# Designing a Nanobody Against *Bacillus* Holo-[Acyl-Carrier-Protein] Synthase

Begin with a glutamate. It sits on a helix of the target, it carries a negative charge, and the longest loop of the binder comes right up to it. The target is holo-[acyl-carrier-protein] synthase from *Bacillus*, the enzyme that attaches the phosphopantetheine arm to acyl carrier protein. The binder is a nanobody, a single antibody domain that reaches its target mainly through three loops, CDR1, CDR2 and CDR3. Every structure and every binding outcome below is computed; none is measured.

Target sequence: MGIDIQSINEIESSIEKHGLKFLNKIFTSEEIAYCSNKHKPSQHFAARFSAKEAFLKALGTGIGSGFCLKDVVVLNKDSGEPYLTYCNQVNRVVIEKKLKAFVSLSHSLEYSIAQVILEHDLT

Starting binder sequence: QVQLQESGGGLVQAGGSLRLSCAVSGITVSNAVMYWYRQAPGKQRELVAIILKSGEPQYADSAKGRFTISRDNTKNTVYLQMDNLKPEDTAVYYCNANRGLLGYWGQGTQVTVSS

Residues are numbered sequentially along each chain, not by an antibody scheme.

The glutamate is the target's E12. In the starting model, the backbones of binder residues G100 and L101 (CDR3) both hydrogen-bond to it, and L101 also packs against it and the target's I8. A second glutamate, the target's E16, forms a salt bridge with binder K53 (CDR2). Next to these charges lies a greasy patch around the target's L20, covered by binder I50 (CDR2) and L47 (framework). Binder Q58 (CDR2) hydrogen-bonds through its side chain to the backbone of the target's H18 and L20, and binder E56 (CDR2) pairs with the target's K21. At the far edge, binder L102 packs on the target's H39 and K40, G103 shares a backbone-to-backbone hydrogen bond with H39, and framework residues Y37, R45 and W105 meet S36 and N37.

Each step below changes one or two binder residues in the best design so far, called the template. Try to guess each result before reading it.

## Step 1: G100E and L101I

Both mutations fall in CDR3, on the two residues whose backbones hydrogen-bond to the target's E12. G100 has no side chain; L101 also packs on I8 and E12.

Evaluated G100E with L101I. This binder is predicted to bind more weakly than the template, which stays as it is. The model offers no dependable interface for the variant, so its new contacts can't be read. A likely factor is charge: G100E puts a negative side chain beside a negative glutamate. The share due to L101I is unknown.

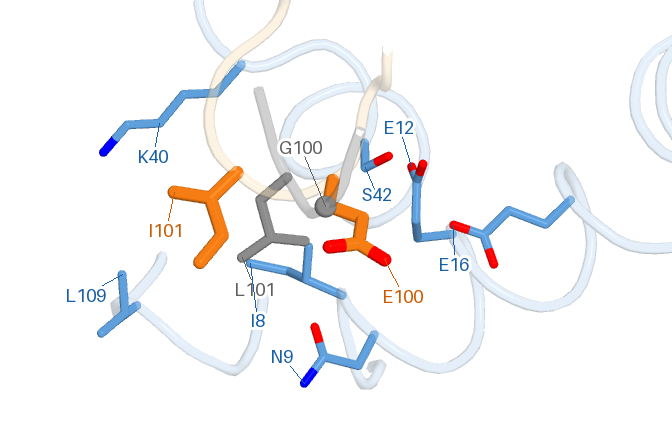
G100E and L101I near the target's E12, E16 and I8, with the old side chains gray, the new ones orange and the target's residues blue. Dashes in these pictures mark polar contacts in a single prediction; some don't hold up in repeat predictions, and the text doesn't count them.

## Step 2: L52N

L52 sits in CDR2, and in the template it makes only light contact with the target's I15, E16, K17, H18 and G19. The mutation swaps a greasy side chain for a polar amide of similar size.

Of the two, the template and the L52N variant, the better predicted binder of the target is the template, by a wide margin. It is kept. No reliable pose emerges for N52. Lost greasiness near I15 may play a part, but such light contacts don't explain so large a drop.

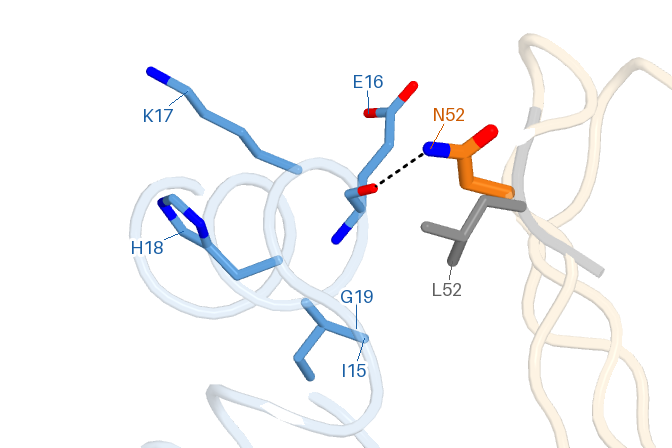
L52N beside the target's I15, E16, K17, H18 and G19.

## Step 3: R99N

R99 is a CDR3 residue that just brushes the target's E12. The mutation replaces a long, positively charged side chain with a short, neutral one.

Incorporating R99N is predicted to reduce affinity greatly, and the template goes forward unchanged. The variant's interface is too uncertain to interpret. It is tempting to blame the lost positive charge, but R99 forms no salt bridge in the template, and the contacts leave the size of the loss unexplained.

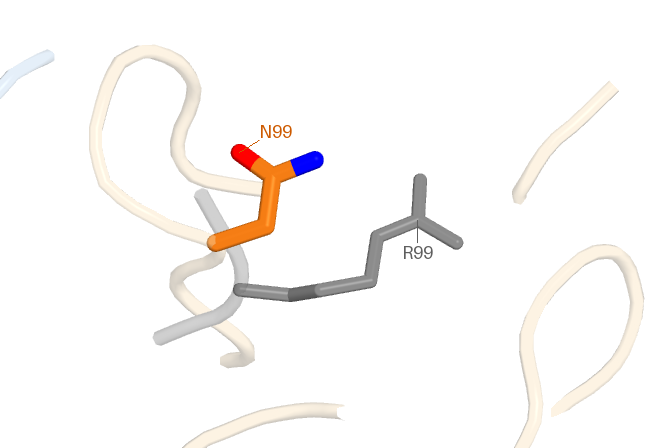
R99N in CDR3, with no target residue close enough to be drawn.

## Step 4: G103Q

G103, near the end of CDR3, touches the target through its backbone alone, in a hydrogen bond with the backbone of H39. The mutation adds a sizeable polar side chain where there was none.

Evaluated G103Q. The prediction is that this binder binds more weakly than the template, so the template holds. The model doesn't place Q103 with any certainty. The added bulk probably crowds a spot where the two backbones need to come close.

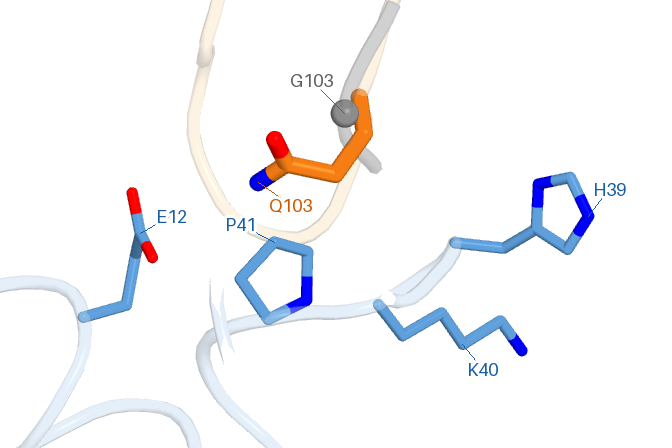
G103Q beside the target's E12, H39, K40 and P41.

## Step 5: L101T and L102P

Here two neighbouring CDR3 leucines change together. L101 packs on the target's I8 and E12 and hydrogen-bonds to E12 through its backbone; L102 packs on H39 and K40. Threonine is smaller and more polar, and proline is rigid.

Of the two, the template and the L101T, L102P variant, the template is the better predicted binder, and it remains in place. The variant's contacts can't be trusted. Both mutations trim greasy surface, which probably costs packing, but nothing here separates one from the other.

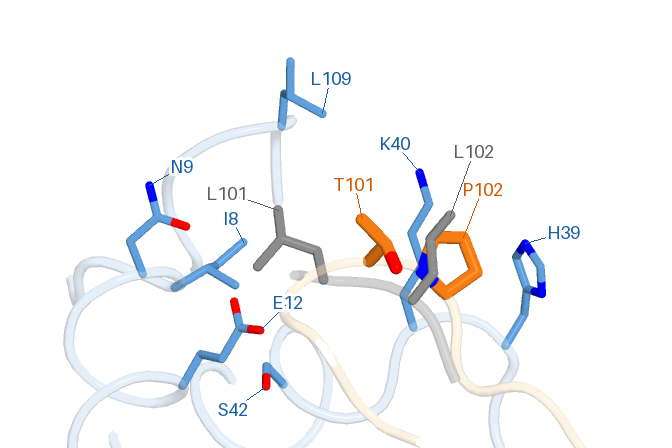
L101T and L102P near the target's I8, E12, H39 and K40, with the variant laid onto the earlier design's pose.

## Step 6: L52P and L101I

L52 in CDR2, with its light contacts from I15 to G19 of the target, becomes proline. In CDR3, L101 becomes isoleucine, which is equally greasy but branches closer to the backbone.

Incorporating L52P with L101I is predicted to reduce affinity by a large amount. The template is retained. Again the model commits to no interface for the variant. Proline restricts the backbone, which may disturb CDR2, though the pair can't be untangled.

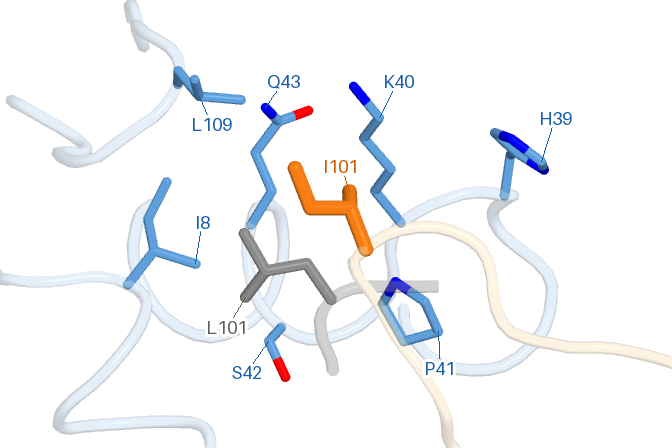
L101I near the target's I8, H39, K40 and P41, with the variant laid onto the earlier design's pose.

## Step 7: G100V

G100 returns, this time alone. Its backbone hydrogen-bonds to the target's E12, and the mutation adds a small, greasy, uncharged side chain.

Evaluated G100V. This binder is expected to bind more weakly than the template, which carries on. This time the model is clear: V100 keeps the backbone hydrogen bond to E12, and binder I50 even gains packing on the target's G19. So the predicted drop in affinity doesn't come from a lost contact. One possible reason is that a nonpolar side chain suits the charged surroundings of E12 poorly.

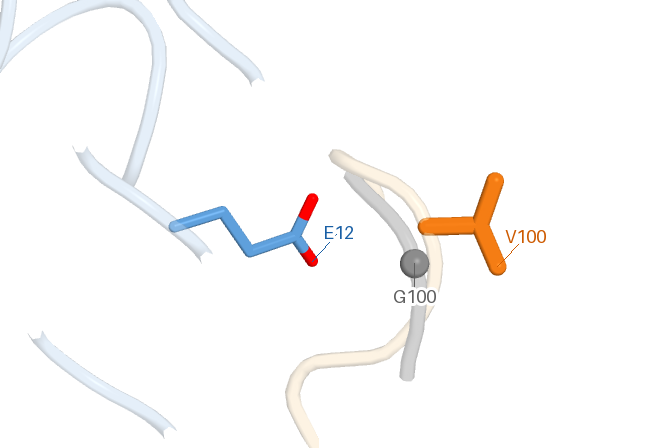
G100V beside the target's E12.

## Step 8: Q58Y

Q58 is a busy CDR2 residue. Its side chain hydrogen-bonds to the backbone of the target's H18 and L20 and packs on G19 and L20. Tyrosine is larger and aromatic, and it has a hydroxyl in place of the amide.

Of the two, the template and the Q58Y variant, the better binder is predicted to be the template, by far. Nothing carries forward. No pose for Y58 is firm enough to describe. The likely cost is the amide, whose hydrogen bonds the tyrosine may not replace.

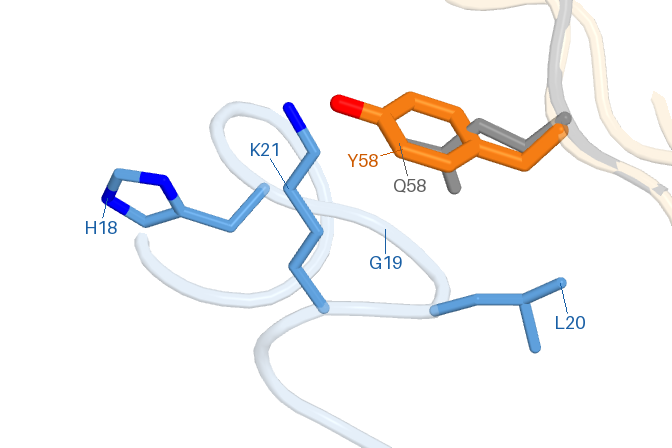
Q58Y beside the target's H18, G19, L20 and K21, with the variant laid onto the earlier design's pose.

## Step 9: N98F

N98, at the start of CDR3, lightly touches the target's P41. The mutation brings in a large aromatic ring.

Incorporating N98F is predicted to reduce affinity, and the template is left alone. Yet the modelled F98 packs on the target's E12, I15, P41 and S42, far more than N98 touches. The contacts don't explain the result. The lesson is that more contact need not mean stronger predicted binding; the ring may simply be too bulky here.

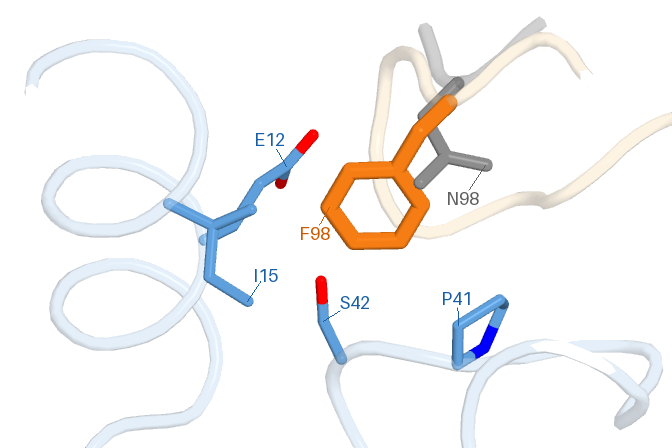
N98F beside the target's E12, I15, P41 and S42.

## Step 10: I50R and G103M

I50 in CDR2 packs on the target's L20, and the mutation gives it a long, positively charged side chain. G103 in CDR3, with its backbone hydrogen bond to H39, gains a long, flexible one.

Evaluated I50R with G103M. This binder is predicted to bind far more weakly than the template, which stands. The variant's interface is unresolved. A charge facing greasy L20 is a poor match, and new bulk at 103 may add crowding, but the two effects aren't separated.

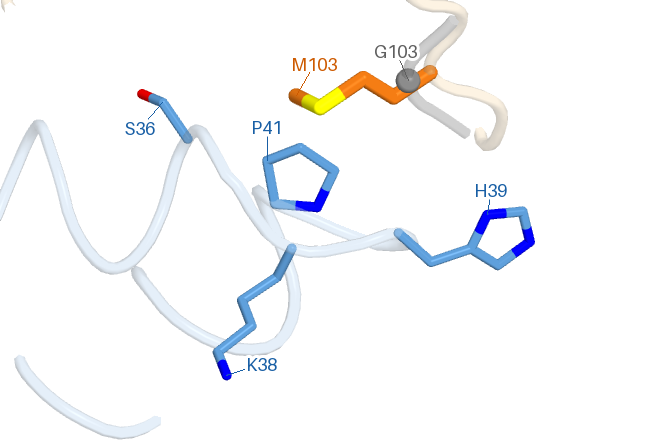
G103M near the target's S36, K38, H39 and P41, with the variant laid onto the earlier design's pose.

## Step 11: L52I and K53E

Two CDR2 neighbours change. L52, lightly touching I15 through G19 of the target, becomes isoleucine. K53, which packs on the target's E16 and forms a salt bridge with it, becomes glutamate.

Of the two, the template and the L52I, K53E variant, the template is predicted to be much the better binder, so it stays. The model finds no pose worth reading. K53E turns an attraction to E16 into a repulsion, which probably matters, although L52I could contribute too.

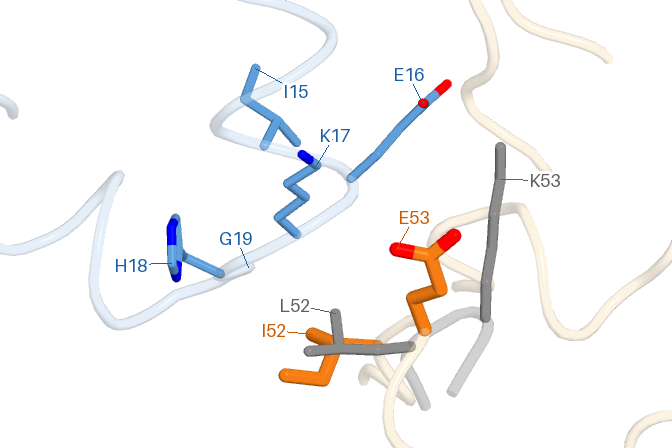
L52I and K53E beside the target's I15, E16, K17, H18 and G19.

## Step 12: N98L and R99Y

Two CDR3 residues change together. N98 lightly touches the target's P41, and R99 lightly touches E12. Leucine is greasy and smaller than phenylalanine; tyrosine is aromatic and uncharged.

Incorporating N98L with R99Y is predicted to boost affinity, and the variant becomes the new template. L98 now packs on the target's E12, I15 and P41, while Y99 still only grazes E12. L101 gives up its packing on I8. The greasy contact of L98 with I15 and P41 is a likely help, but R99Y may share the credit.

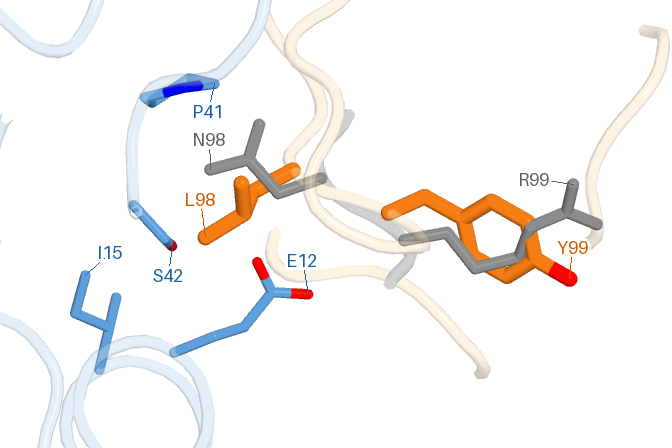
N98L and R99Y near the target's E12, I15, P41 and S42.

## Step 13: L52F and L101N

In the new template, L52 still lightly touches I15 through G19 of the target, and L101 packs on E12 and hydrogen-bonds to it through its backbone. The mutations place a large ring in CDR2 and a polar amide in CDR3.

Evaluated L52F with L101N. This binder is predicted to bind much more weakly than the template, which is kept. The variant's contacts are left undetermined. Added size at 52 and lost greasiness at 101 are both plausible costs, and the step can't rank them.

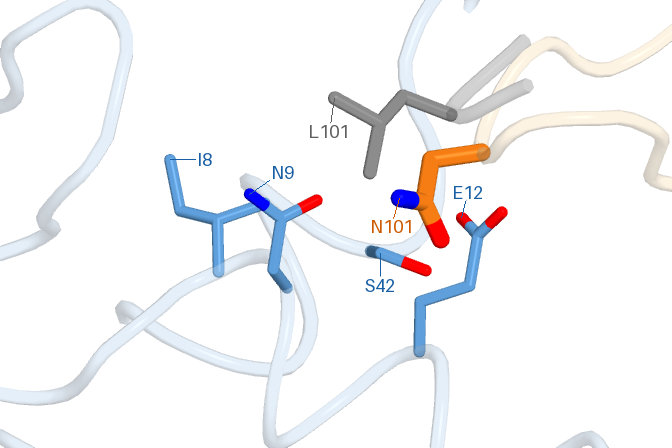
L101N near the target's I8, N9, E12 and S42, with the variant laid onto the earlier design's pose.

## Step 14: I50D and L52S

Both mutations are in CDR2. I50 now packs on the target's G19 and L20, and L52 keeps its light contacts from I15 to G19. Aspartate is negatively charged, and serine is small and polar.

Of the two, the template and the I50D, L52S variant, the better predicted binder is the template, by a large margin, and it goes on. The variant yields no settled interface. Both mutations strip greasy surface, and a charge against L20 is probably costly.

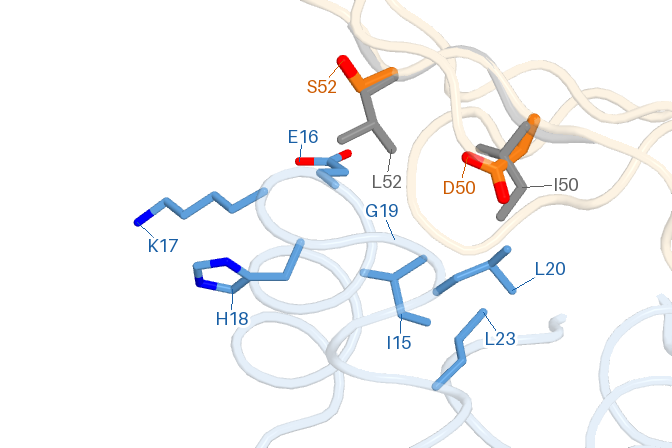
I50D and L52S near the target's I15, H18, G19, L20 and L23, with the variant laid onto the earlier design's pose.

## Step 15: Y35F

Y35, in CDR1, barely reaches the target's I15. The mutation removes its hydroxyl and keeps the ring.

Incorporating Y35F is predicted to boost affinity, so F35 enters the template. The new ring lies lightly against the target's L23. Elsewhere the model loses something: L98 no longer packs on E12, and the L101 backbone hydrogen bond to E12 is gone. The contact list alone therefore doesn't explain the predicted gain. A less polar ring may suit greasy I15 and L23 better.

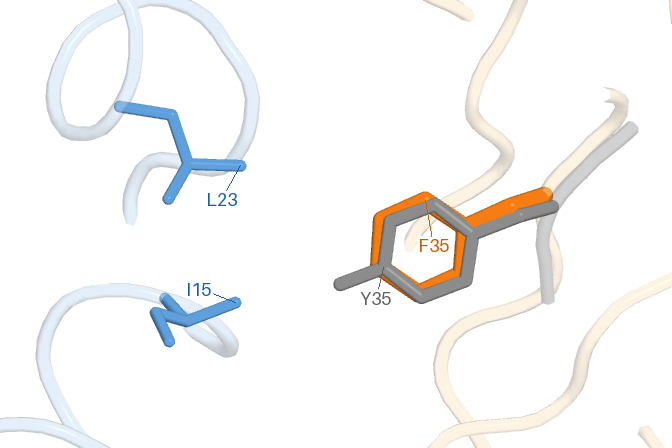
Y35F beside the target's I15 and L23.

## Step 16: Y59L and G100N

Y59 in CDR2 lightly touches the target's L20, and G100 in CDR3 lightly touches E12 and E16. The mutations bring a smaller greasy side chain to 59 and a small, neutral, polar one to 100.

Evaluated Y59L with G100N. This binder is predicted to bind more strongly than the template and takes its place. L59 still only skims L20. The N100 backbone hydrogen-bonds to E12, the L101 backbone does so again, and L98 packs on E12 once more. These recovered contacts may explain the predicted gain, but the two mutations aren't tested apart.

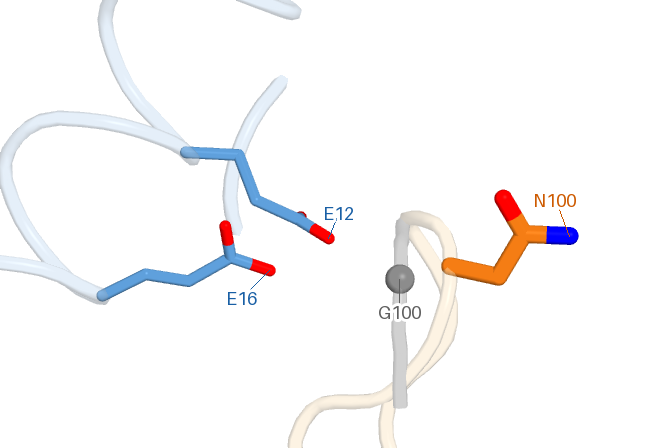
G100N beside the target's E12 and E16.

## Step 17: N100T

N100 hydrogen-bonds to the target's E12 through its backbone. Threonine is also small, neutral and polar.

Of the two, the template and the N100T variant, the better predicted binder is neither: they come out about the same, and the template keeps N100. T100 makes the same backbone hydrogen bond, which likely explains the tie. The salt bridge between binder E56 and the target's K21 is missing from the variant's model, with no clear predicted cost.

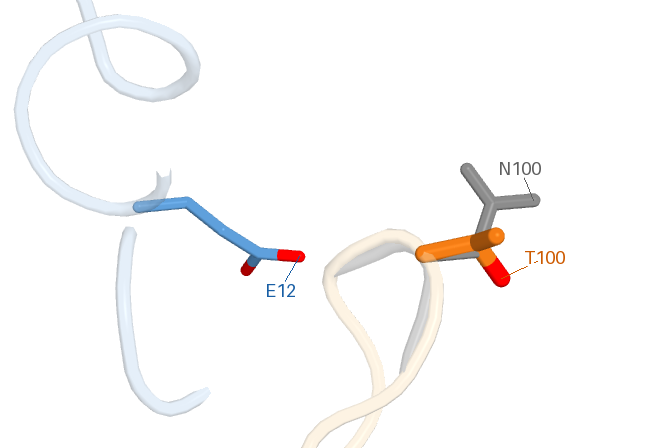
N100T beside the target's E12.

## Step 18: Q58K and L101K

Q58 holds the backbone of the target's H18 and L20 through its side chain and packs on G19 and L20. L101 packs on E12 and hydrogen-bonds to it through its backbone. Both become lysine, long and positively charged.

Incorporating Q58K with L101K is predicted to reduce affinity severely. The template is untouched. The model gives no usable view of either lysine. Losing the Q58 amide is a probable cost. At 101, a positive charge near E12 might sound attractive, but the pair gives no sign of a benefit.

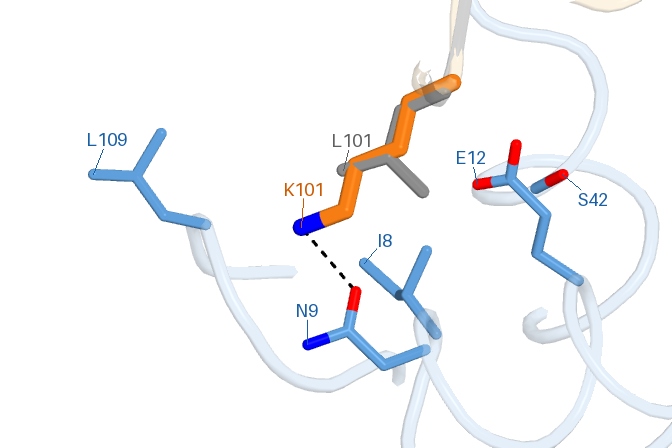
L101K near the target's I8, N9, E12, S42 and L109.

## Step 19: F35V and Q58L

F35 in CDR1 lightly touches the target's I15 and L23, and valine is smaller and has no ring. Q58 in CDR2 makes the side-chain hydrogen bonds to H18 and L20, and leucine is similar in size but can't form them.

Evaluated F35V with Q58L. The prediction is far weaker binding than the template's, so the template stands. The variant's pose is not dependable. The missing hydrogen bonds at 58 are a likely cause, with the lost ring at 35 a possible second.

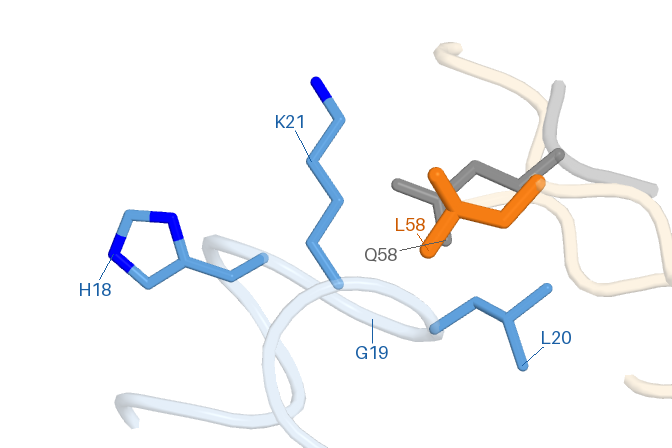
Q58L beside the target's H18, G19, L20 and K21, with the variant laid onto the earlier design's pose.

## The final design

The best design carries Y35F, Y59L, N98L, R99Y and G100N, and it is predicted to bind far more strongly than the starting binder.

Final binder sequence: QVQLQESGGGLVQAGGSLRLSCAVSGITVSNAVMFWYRQAPGKQRELVAIILKSGEPQLADSAKGRFTISRDNTKNTVYLQMDNLKPEDTAVYYCNALYNLLGYWGQGTQVTVSS

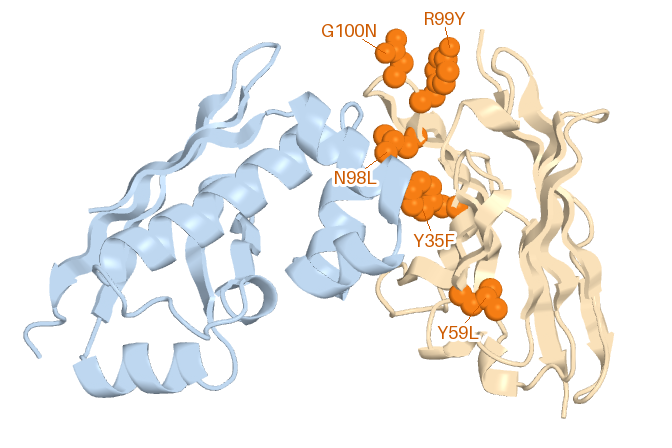
The whole final complex, with the target pale blue, the binder pale orange and the side chains that differ from the start as orange spheres.

## What this target wants from a binder

The predictions favor a binder that respects two neighbouring characters on the target: the acidic stretch at E12 and E16, and the greasy surface around I15, L20 and L23.

In CDR2, they favor keeping Q58. Tyrosine, lysine and leucine all do far worse there, though only tyrosine is tested alone, and the shared loss is the amide that holds the backbone of H18 and L20. Position 50 wants a greasy side chain against L20; both charged replacements fail badly in the predictions, each alongside another mutation. K53 should probably stay positive to face E16. L52 tolerates none of its five replacements, but only asparagine is tested alone, and its light contacts don't say why.

In CDR3, position 98 favors leucine over phenylalanine, with the caution that leucine arrives together with R99Y. At 99, asparagine is poor and tyrosine acceptable in that pairing, so a positive charge isn't essential. At 100, the backbone hydrogen bond to E12 is best accompanied by a small, neutral, polar side chain: asparagine and threonine come out about equal, valine is worse than the original glycine, and glutamate fares poorly in a pair. Leucine is the safest choice at 101, although every replacement there comes with a second mutation. Position 103 favors glycine, which leaves room beside H39.

In CDR1, phenylalanine at 35 is predicted to beat tyrosine. Several other contacts are never tested, among them E56 with K21, L47 with L20, and Y37, R45 and W105 with S36 and N37, so keeping them is prudent rather than proven.

What to avoid, as far as the predictions go, follows from this: negative charge facing E12 or E16, any charge against L20, bulk at 103, and the assumption that more contact always means stronger predicted binding.